Fitting a minibinder to the surface of chorismate mutase

This site on a bacterial chorismate mutase posed a problem of mixed chemistry. Its helices displayed oily side chains among charged ones, next to a polar loop. Covering oily groups releases water favorably, whereas covering polar groups costs energy unless they receive new partners.

The target sequence was: MKSPEDCSNMQEIRAAIDSIDEEVVQLLGKRFAYVKAAAKFKTSEKDVQAPERFRAMLQQRRQWAEAAGLSPDAIEKMYTDLVKHFIEEEMKHWQSR

The starting binder, a three-helix protein of 83 residues, was: SEELIRAFNATESAVSRMMSSGKPQPIKSFEGLVKGYQYLVDQLEELKANGEITEEEEDILAWNRLMKDALEEYVAQLKAAQQ

Predicted starting complex, target first:
């Protein structure tokens, strides 16, 4: 894959972005597989650590975003939306049983 | 505050029981959870506005907003499916 500086036209730029986005989607799919697998370790007991874990997770992603030259706010929102989506999927799975 | 933390623990326990019941739940059960999270959001936002919120309570506020939003969206989907 050509570096951004070595691309000669929009076709080469688009191809590189498409390749990267495919890998991102595959990694997100892998991530959700682990989130789903975690369900079998959940119990009927309340999880009082979930707020702290959620905040810590978002803060860590913000730090990674800054190091990668990305907006911490934009990346935090992305992961918040991902967690919200999984919660919705969990409710659907729960109802379909 | 200890009262708000107890209220949060009660709501989270209700979610855990529903998730482990093995039975579909009525829309009213999810609406009850939304009300539980909304109550905490309202109380914790008041503490934050007054400068009285603790770090633990800030974590709970963020989590309760997330859960409220997710459950509201799910309730809306269930109601749309009834029509």
């Amino acid at each position: 894959m050509k570096s951004p500086e070595d691309c000669s036209n929009m076709q080469e730029i688009r191809a590189a972005i498409d390749s990267i986005d495919e890998e991102v989607v595959q990694l997100l799919g892998k991530r959700f597989a682990y989130v789903k697998a975690a369900a079998k370790f959940k119990t009927s007991e309340k999880d009082v650590q979930a707020p702290e874990r959620f905040r810590a997770m978002l803060q860590q992603r913000r730090q990674w975003a800054e190091a990668a030259g990305l907006s911490p706010d934009a990346i935090e929102k992305m992961y918040t939306d991902l967690v919200k989506h999984f919660i919705e999927e969990e409710m659907k799975h729960w109802q379909s049983r | 505050s200890e009262e708000l933390i107890r209220a949060f623990n009660a709501t989270e326990s209700a979610v855990s029981r529903m998730m482990s019941s093995g039975k579909p739940q009525p829309i009213k059960s999810f609406e009850g959870l939304v009300k539980g999270y909304q109550y905490l959001v309202d109380q914790l936002e008041e503490l934050k506005a007054n400068g009285e919120i603790t770090e633990e309570e800030e974590d709970i506020l963020a989590w309760n907003r997330l859960m409220k939003d997710a459950l509201e969206e799910y309730v809306a989907q269930l109601k749309a499916a009834q029509q």

All structures and binding effects here were computed, not measured in experiments. Each round tested a mutation in the binder against the incumbent, the best design up to that point.

Round 1 tested Q43K in the binder's second helix, where the glutamine had no lasting contact with the target. Edited this way, the binder was predicted to bind about as strongly, and the starting design remained the incumbent. The lysine found no partner either, probably because it lay too far from the interface.

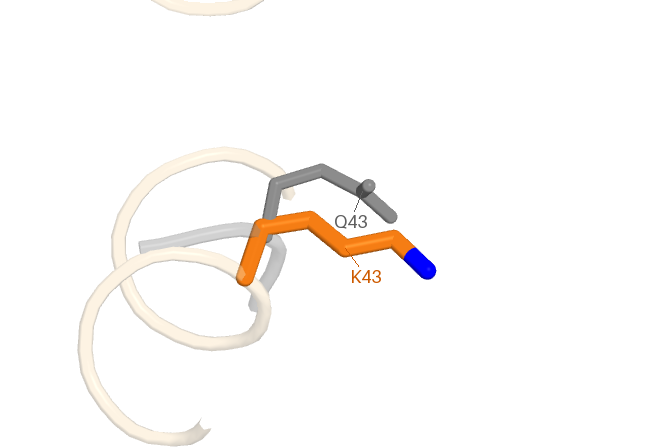
Q43K is shown with the old side chain in gray and the new in orange, while target residues, blue in the other close-ups, are too distant to appear. Each close-up shows one of several predicted models, with close polar atoms joined by dashes; the text follows the consensus of the predictions, so the two can differ.

Round 2 tried A70R in the third helix, where the alanine rested against target I87. With this mutation, predicted binding went down sharply, and it was discarded. The variant could not be placed on the target with confidence. A long, charged arginine probably could not fit where a single methyl group had met an oily surface.

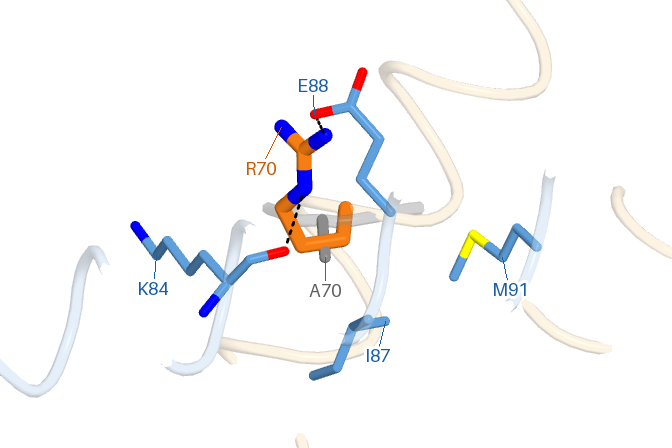
A70R is shown with target K84, I87, E88 and M91.

Round 3 made D69R, replacing a third-helix aspartate that only grazed target K84. What it produced was essentially unaltered predicted binding, so the incumbent stood. The arginine formed a salt bridge with target D81, and binder E73 formed one with target K84. However, the arginine also lay against that positive lysine, and E73 near the negative target E88, so attraction and repulsion may have cancelled.

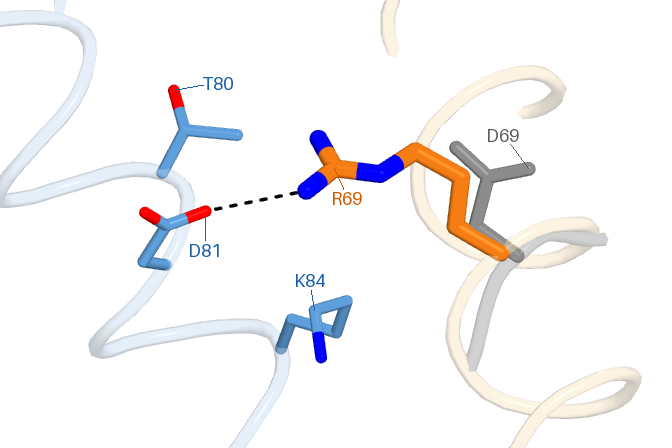
D69R is shown with target T80, D81 and K84.

Round 4 introduced M19Y in the first helix. The methionine leaned on target W94, and its backbone hydrogen-bonded to target R97. This variant was predicted to bind about the same and was not kept. The tyrosine touched target M91 and W94 and hydrogen-bonded to E90, gains perhaps offset by losing the R97 bond and the salt bridge between binder E55 and target R55.

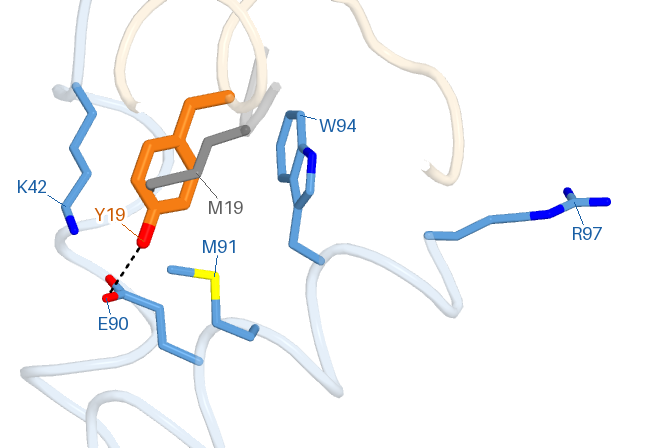
M19Y is shown with target K42, E90, M91, W94 and R97.

Round 5 examined L71Q in the third helix, where the leucine lay against target M91. With it included, the binder tracked the incumbent closely in predicted affinity, and the leucine stayed. Glutamine preserved the contact, suggesting that a fully oily side chain was unnecessary here. Elsewhere, binder F8 reached target V48, while binder E55 and D59 let go of target R55 and E52, respectively.

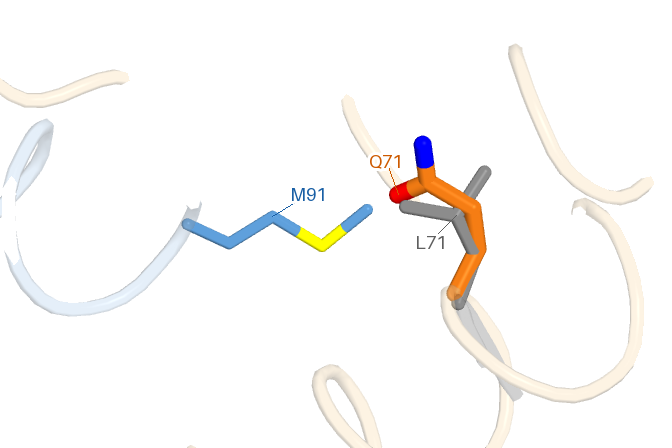
L71Q is shown with target M91.

Round 6 tested K23F in the loop after the first helix, where the lysine just brushed target W94. So edited, the binder was expected to bind about as strongly, leaving the incumbent in place. Binder S16 gained a hydrogen bond to the backbone of target S44, but the phenylalanine scarcely reached W94 and presumably buried too little surface to help.

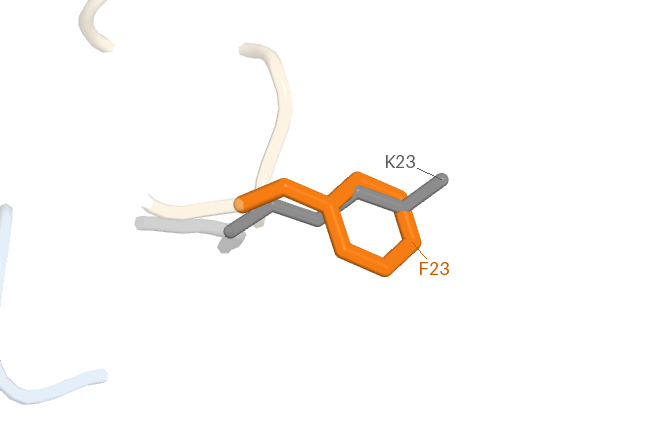
K23F is shown with no target residue near enough to draw.

Round 7 tried G22Y in the same loop, at a glycine in marginal contact with target R97. Predicted binding stayed put, and the glycine was retained. The much larger tyrosine also only skimmed R97, suggesting that its added bulk remained mostly in water.

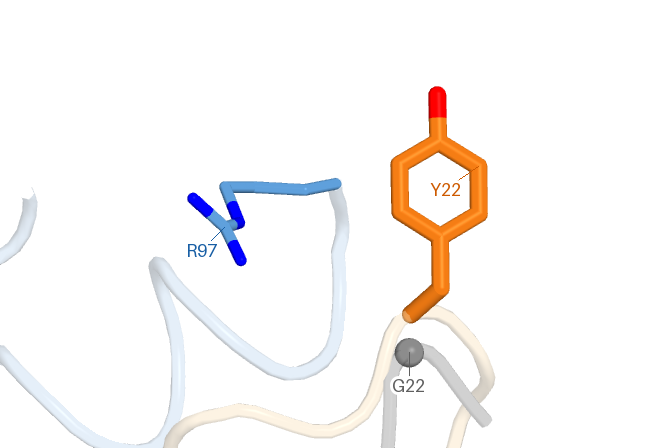
G22Y is shown with target R97.

Round 8 made Y74R in the third helix. The tyrosine lay across target M91, K92 and Q95 and hydrogen-bonded to the M91 backbone. What resulted was little change in computed binding, and no change of incumbent. Arginine gave up the hydrogen bond and Q95 but still touched M91 and K92, while binder V15 met target W94. The arginine's long carbon stem may have substituted for the ring.

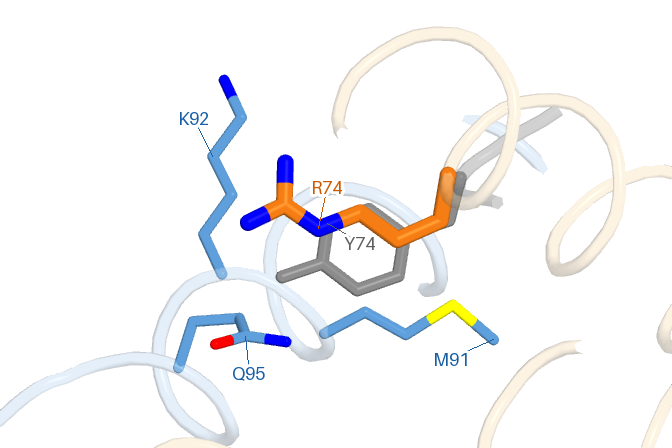
Y74R is shown with target M91, K92 and Q95.

Round 9 introduced M67V at a third-helix methionine that contacted target I87. The variant bound about the same in the prediction and was set aside. The shorter valine hardly reached I87, but binder W63 now did, possibly compensating.

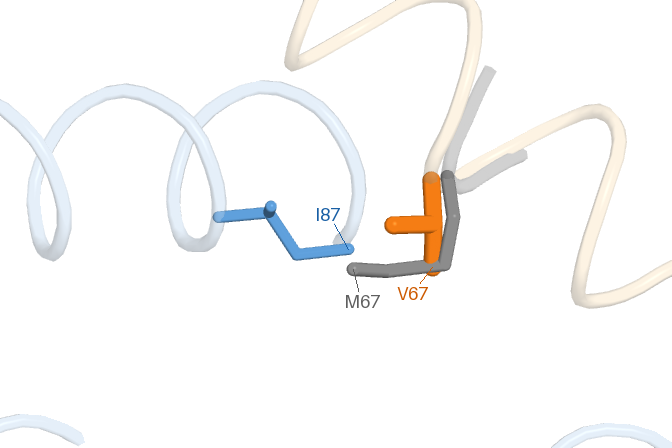
M67V is shown with target I87.

Round 10 examined L71T, returning to the leucine beside target M91. With threonine included, the binder was predicted to outbind the incumbent and took its place. Threonine kept the M91 contact, and binder F8 gained one with target V48. Both had also happened with glutamine, without benefit, so the contacts did not explain the improvement.

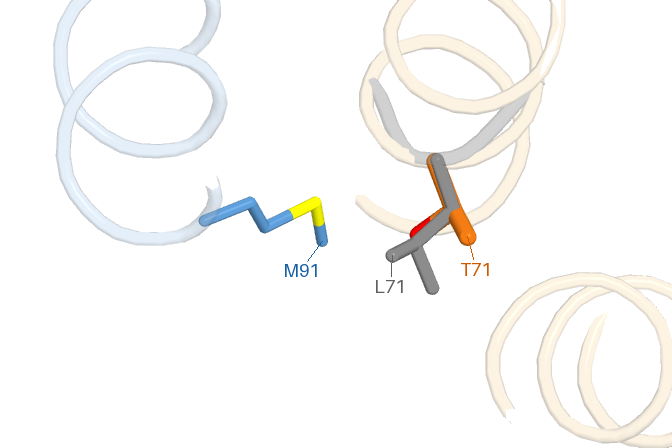
L71T is shown with target M91.

Round 11 tested W63S on the L71T incumbent. This third-helix tryptophan covered target A50, P51 and F54. Edited this way, the binder was predicted to bind less strongly, and the mutation was dropped. Serine reached only P51. New contacts from binder L66 to target V83 and binder Q77 to target E88 apparently could not replace the broad nonpolar face of the ring.

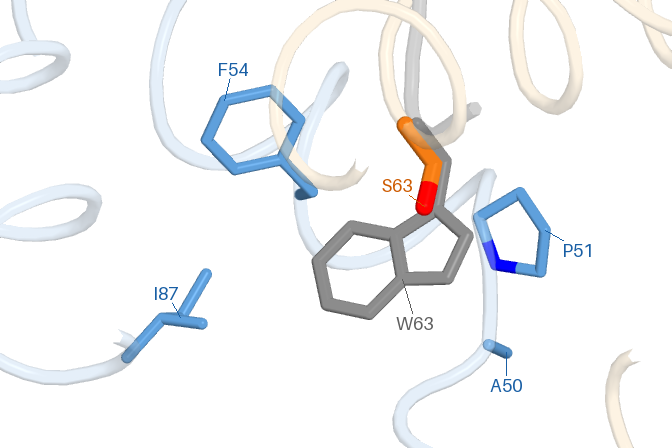
W63S is shown with target A50, P51, F54 and I87.

Round 12 tried S13R in the first helix, where the serine touched target K46. Modelled binding stayed about level, so the serine remained. The arginine settled on no target residue, while binder D69 picked up target K84. The original contact had probably contributed little.

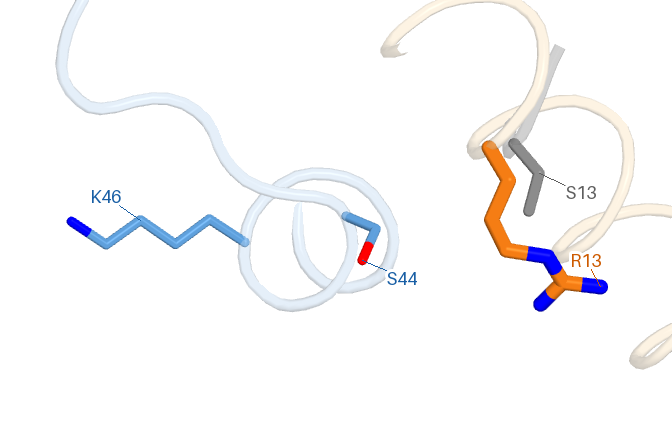
S13R is shown with target S44 and K46.

Round 13 made K23R at the loop lysine that brushed target W94. What this produced was much the same predicted binding, and the incumbent held. Arginine made only glancing contact with target Q95. With lysine, phenylalanine and arginine all faring alike, the position seemed peripheral.

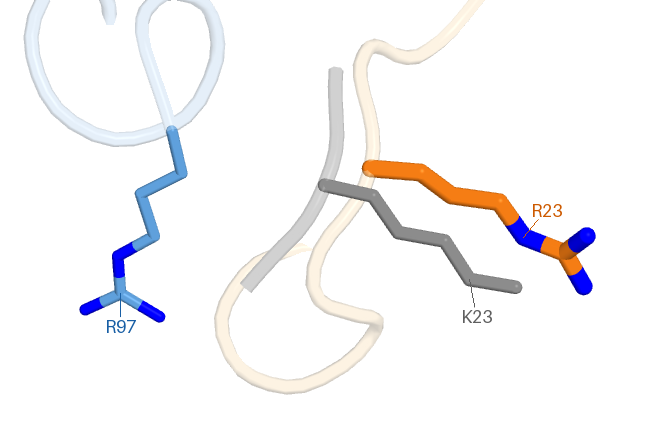
K23R is shown with target R97.

Round 14 introduced L66S in the third helix, where the leucine nestled among target F54, K84 and I87. This variant was predicted to bind far worse and was rejected. No reliable bound arrangement emerged, so its contacts could not be read. A small, polar serine likely left a gap in the hydrophobic center of the interface.

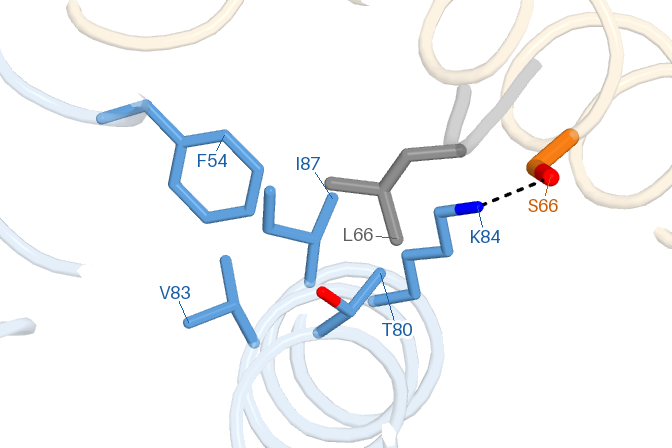
L66S is shown with target F54, T80, V83, K84 and I87.

Round 15 examined Q25N, at a loop glutamine that hydrogen-bonded to target Q95 through its own backbone. With asparagine in place, the binder was expected to outbind the incumbent, and Q25N was carried forward. Asparagine kept the backbone bond and added a side-chain bond to Q95. Being one carbon shorter probably put its amide in a better position. The bridge from binder E55 to target R55 disappeared, as in several neutral rounds, suggesting that it was dispensable.

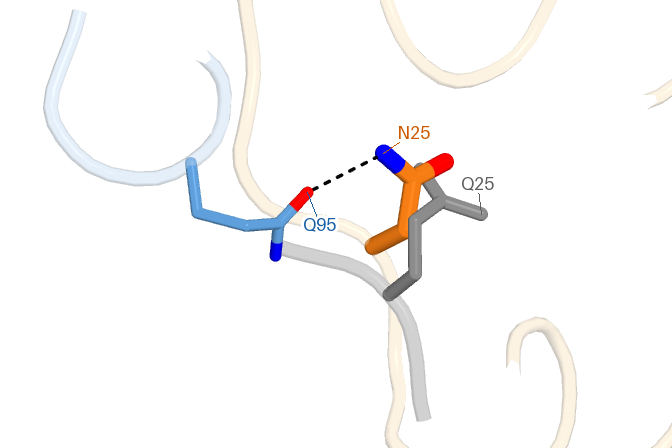
Q25N is shown with target Q95.

Round 16 tested M19R on the L71T+Q25N incumbent, in which the methionine lay against target M91 and W94. So edited, the binder was predicted to bind more strongly and became the incumbent. Arginine rested on target K42 and W94 and hydrogen-bonded to the backbones of T43 and E45, while its own backbone bonded to target R97. Binder V15 and M18 also closed onto W94, and binder S16 bonded to the backbone of target K46.

The likely advantage was arginine's combination of a stem that packs and a tip that donates hydrogen bonds to backbone carbonyls. Neither methionine nor tyrosine had engaged the target loop that way.

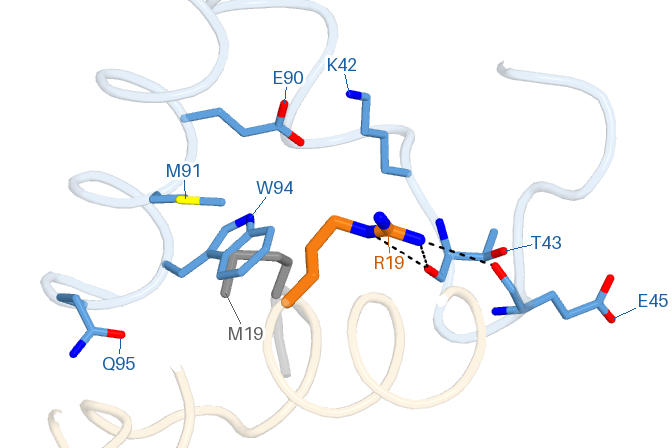
M19R is shown with target K42, T43, E45, E90, M91, W94 and Q95.

Round 17 tried E12W in the first helix, where the glutamate grazed target K46 and D47. Predicted binding went down, and the glutamate was kept. The tryptophan spread over target E45, K46, D47 and A50 and hydrogen-bonded to the E45 backbone. Meanwhile, binder S16 lost its bonds to the target backbone at E45 and K46, and binder R19 lost its bond at T43. The ring seemed to have disrupted a network worth more than the contacts it added.

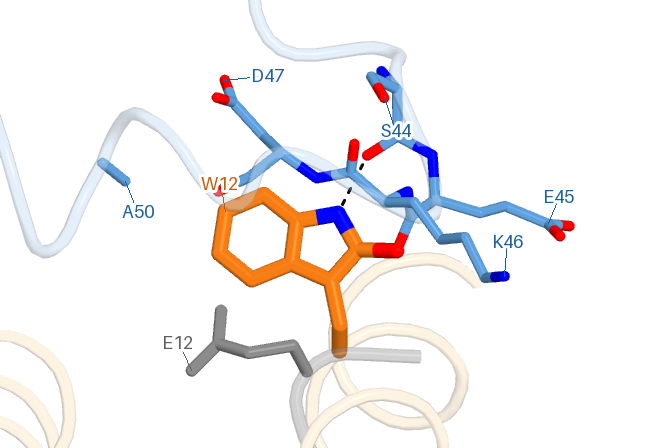
E12W is shown with target S44, E45, K46, D47 and A50.

Round 18 made F30W in the second helix, where the phenylalanine sat against target M91, W94 and Q95. What it produced was weaker predicted binding, so the incumbent stood. Tryptophan touched the same residues, but binder M18 lost target W94, and binder S16 and R19 lost bonds to the target loop. The larger ring may have nudged the first helix out of position.

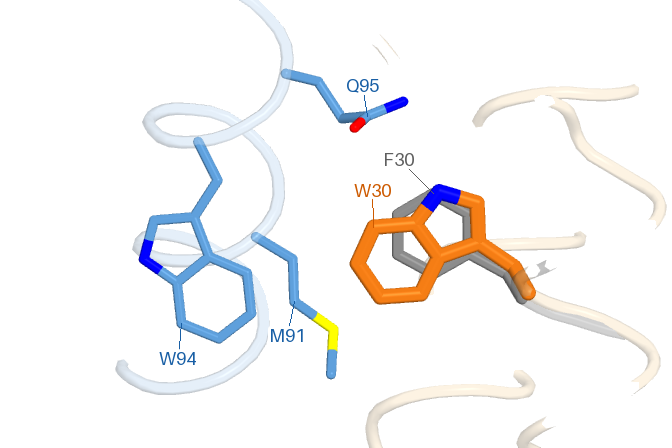
F30W is shown with target M91, W94 and Q95.

Round 19 introduced F30L at that same phenylalanine beside target M91, W94 and Q95. This variant bound worse in the prediction and was not adopted. Leucine made no stable target contact. Binder R19 lost its bonds to target T43 and E45, and binder N25 its side-chain bond to Q95, although binder Y74 gained one there. Since both larger and smaller replacements did worse, phenylalanine probably supplied the spacing that the surrounding hydrogen bonds needed.

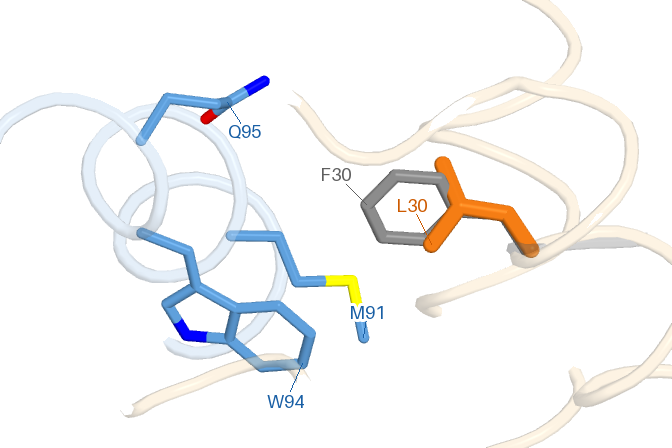
F30L is shown with target M91, W94 and Q95.

The best design overall was L71T+Q25N+M19R, predicted to bind far better than the start through a confidently modelled interface.

Its sequence was: SEELIRAFNATESAVSRMRSSGKPNPIKSFEGLVKGYQYLVDQLEELKANGEITEEEEDILAWNRLMKDATEEYVAQLKAAQQ

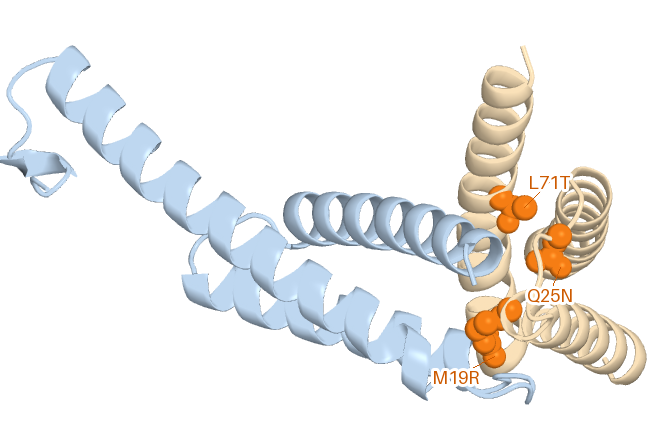
The final complex is shown with the target in pale blue, the binder in pale orange and the side chains of L71T+Q25N+M19R as orange spheres.

The predictions favored a closely fitted hydrophobic center on the binder's third helix. That meant a broad aromatic at position 63 over target A50, P51 and F54, leucine at 66 against target F54 and I87, and a small residue at 70 facing I87. Near target M91, they preferred phenylalanine at binder position 30 and, for unclear reasons, threonine at 71.

Around that center, they favored polar groups of suitable reach: arginine at binder position 19 alongside S16, both bonding to the target loop's backbone, and asparagine at 25 for target Q95. The swaps tried at binder positions 13, 22, 23, 43, 67, 69 and 74 made little difference. What the predictions advised against was trading binder W63 or L66 for a small polar residue, crowding position 70, resizing F30, or adding bulk at 12 at the expense of the neighboring hydrogen bonds.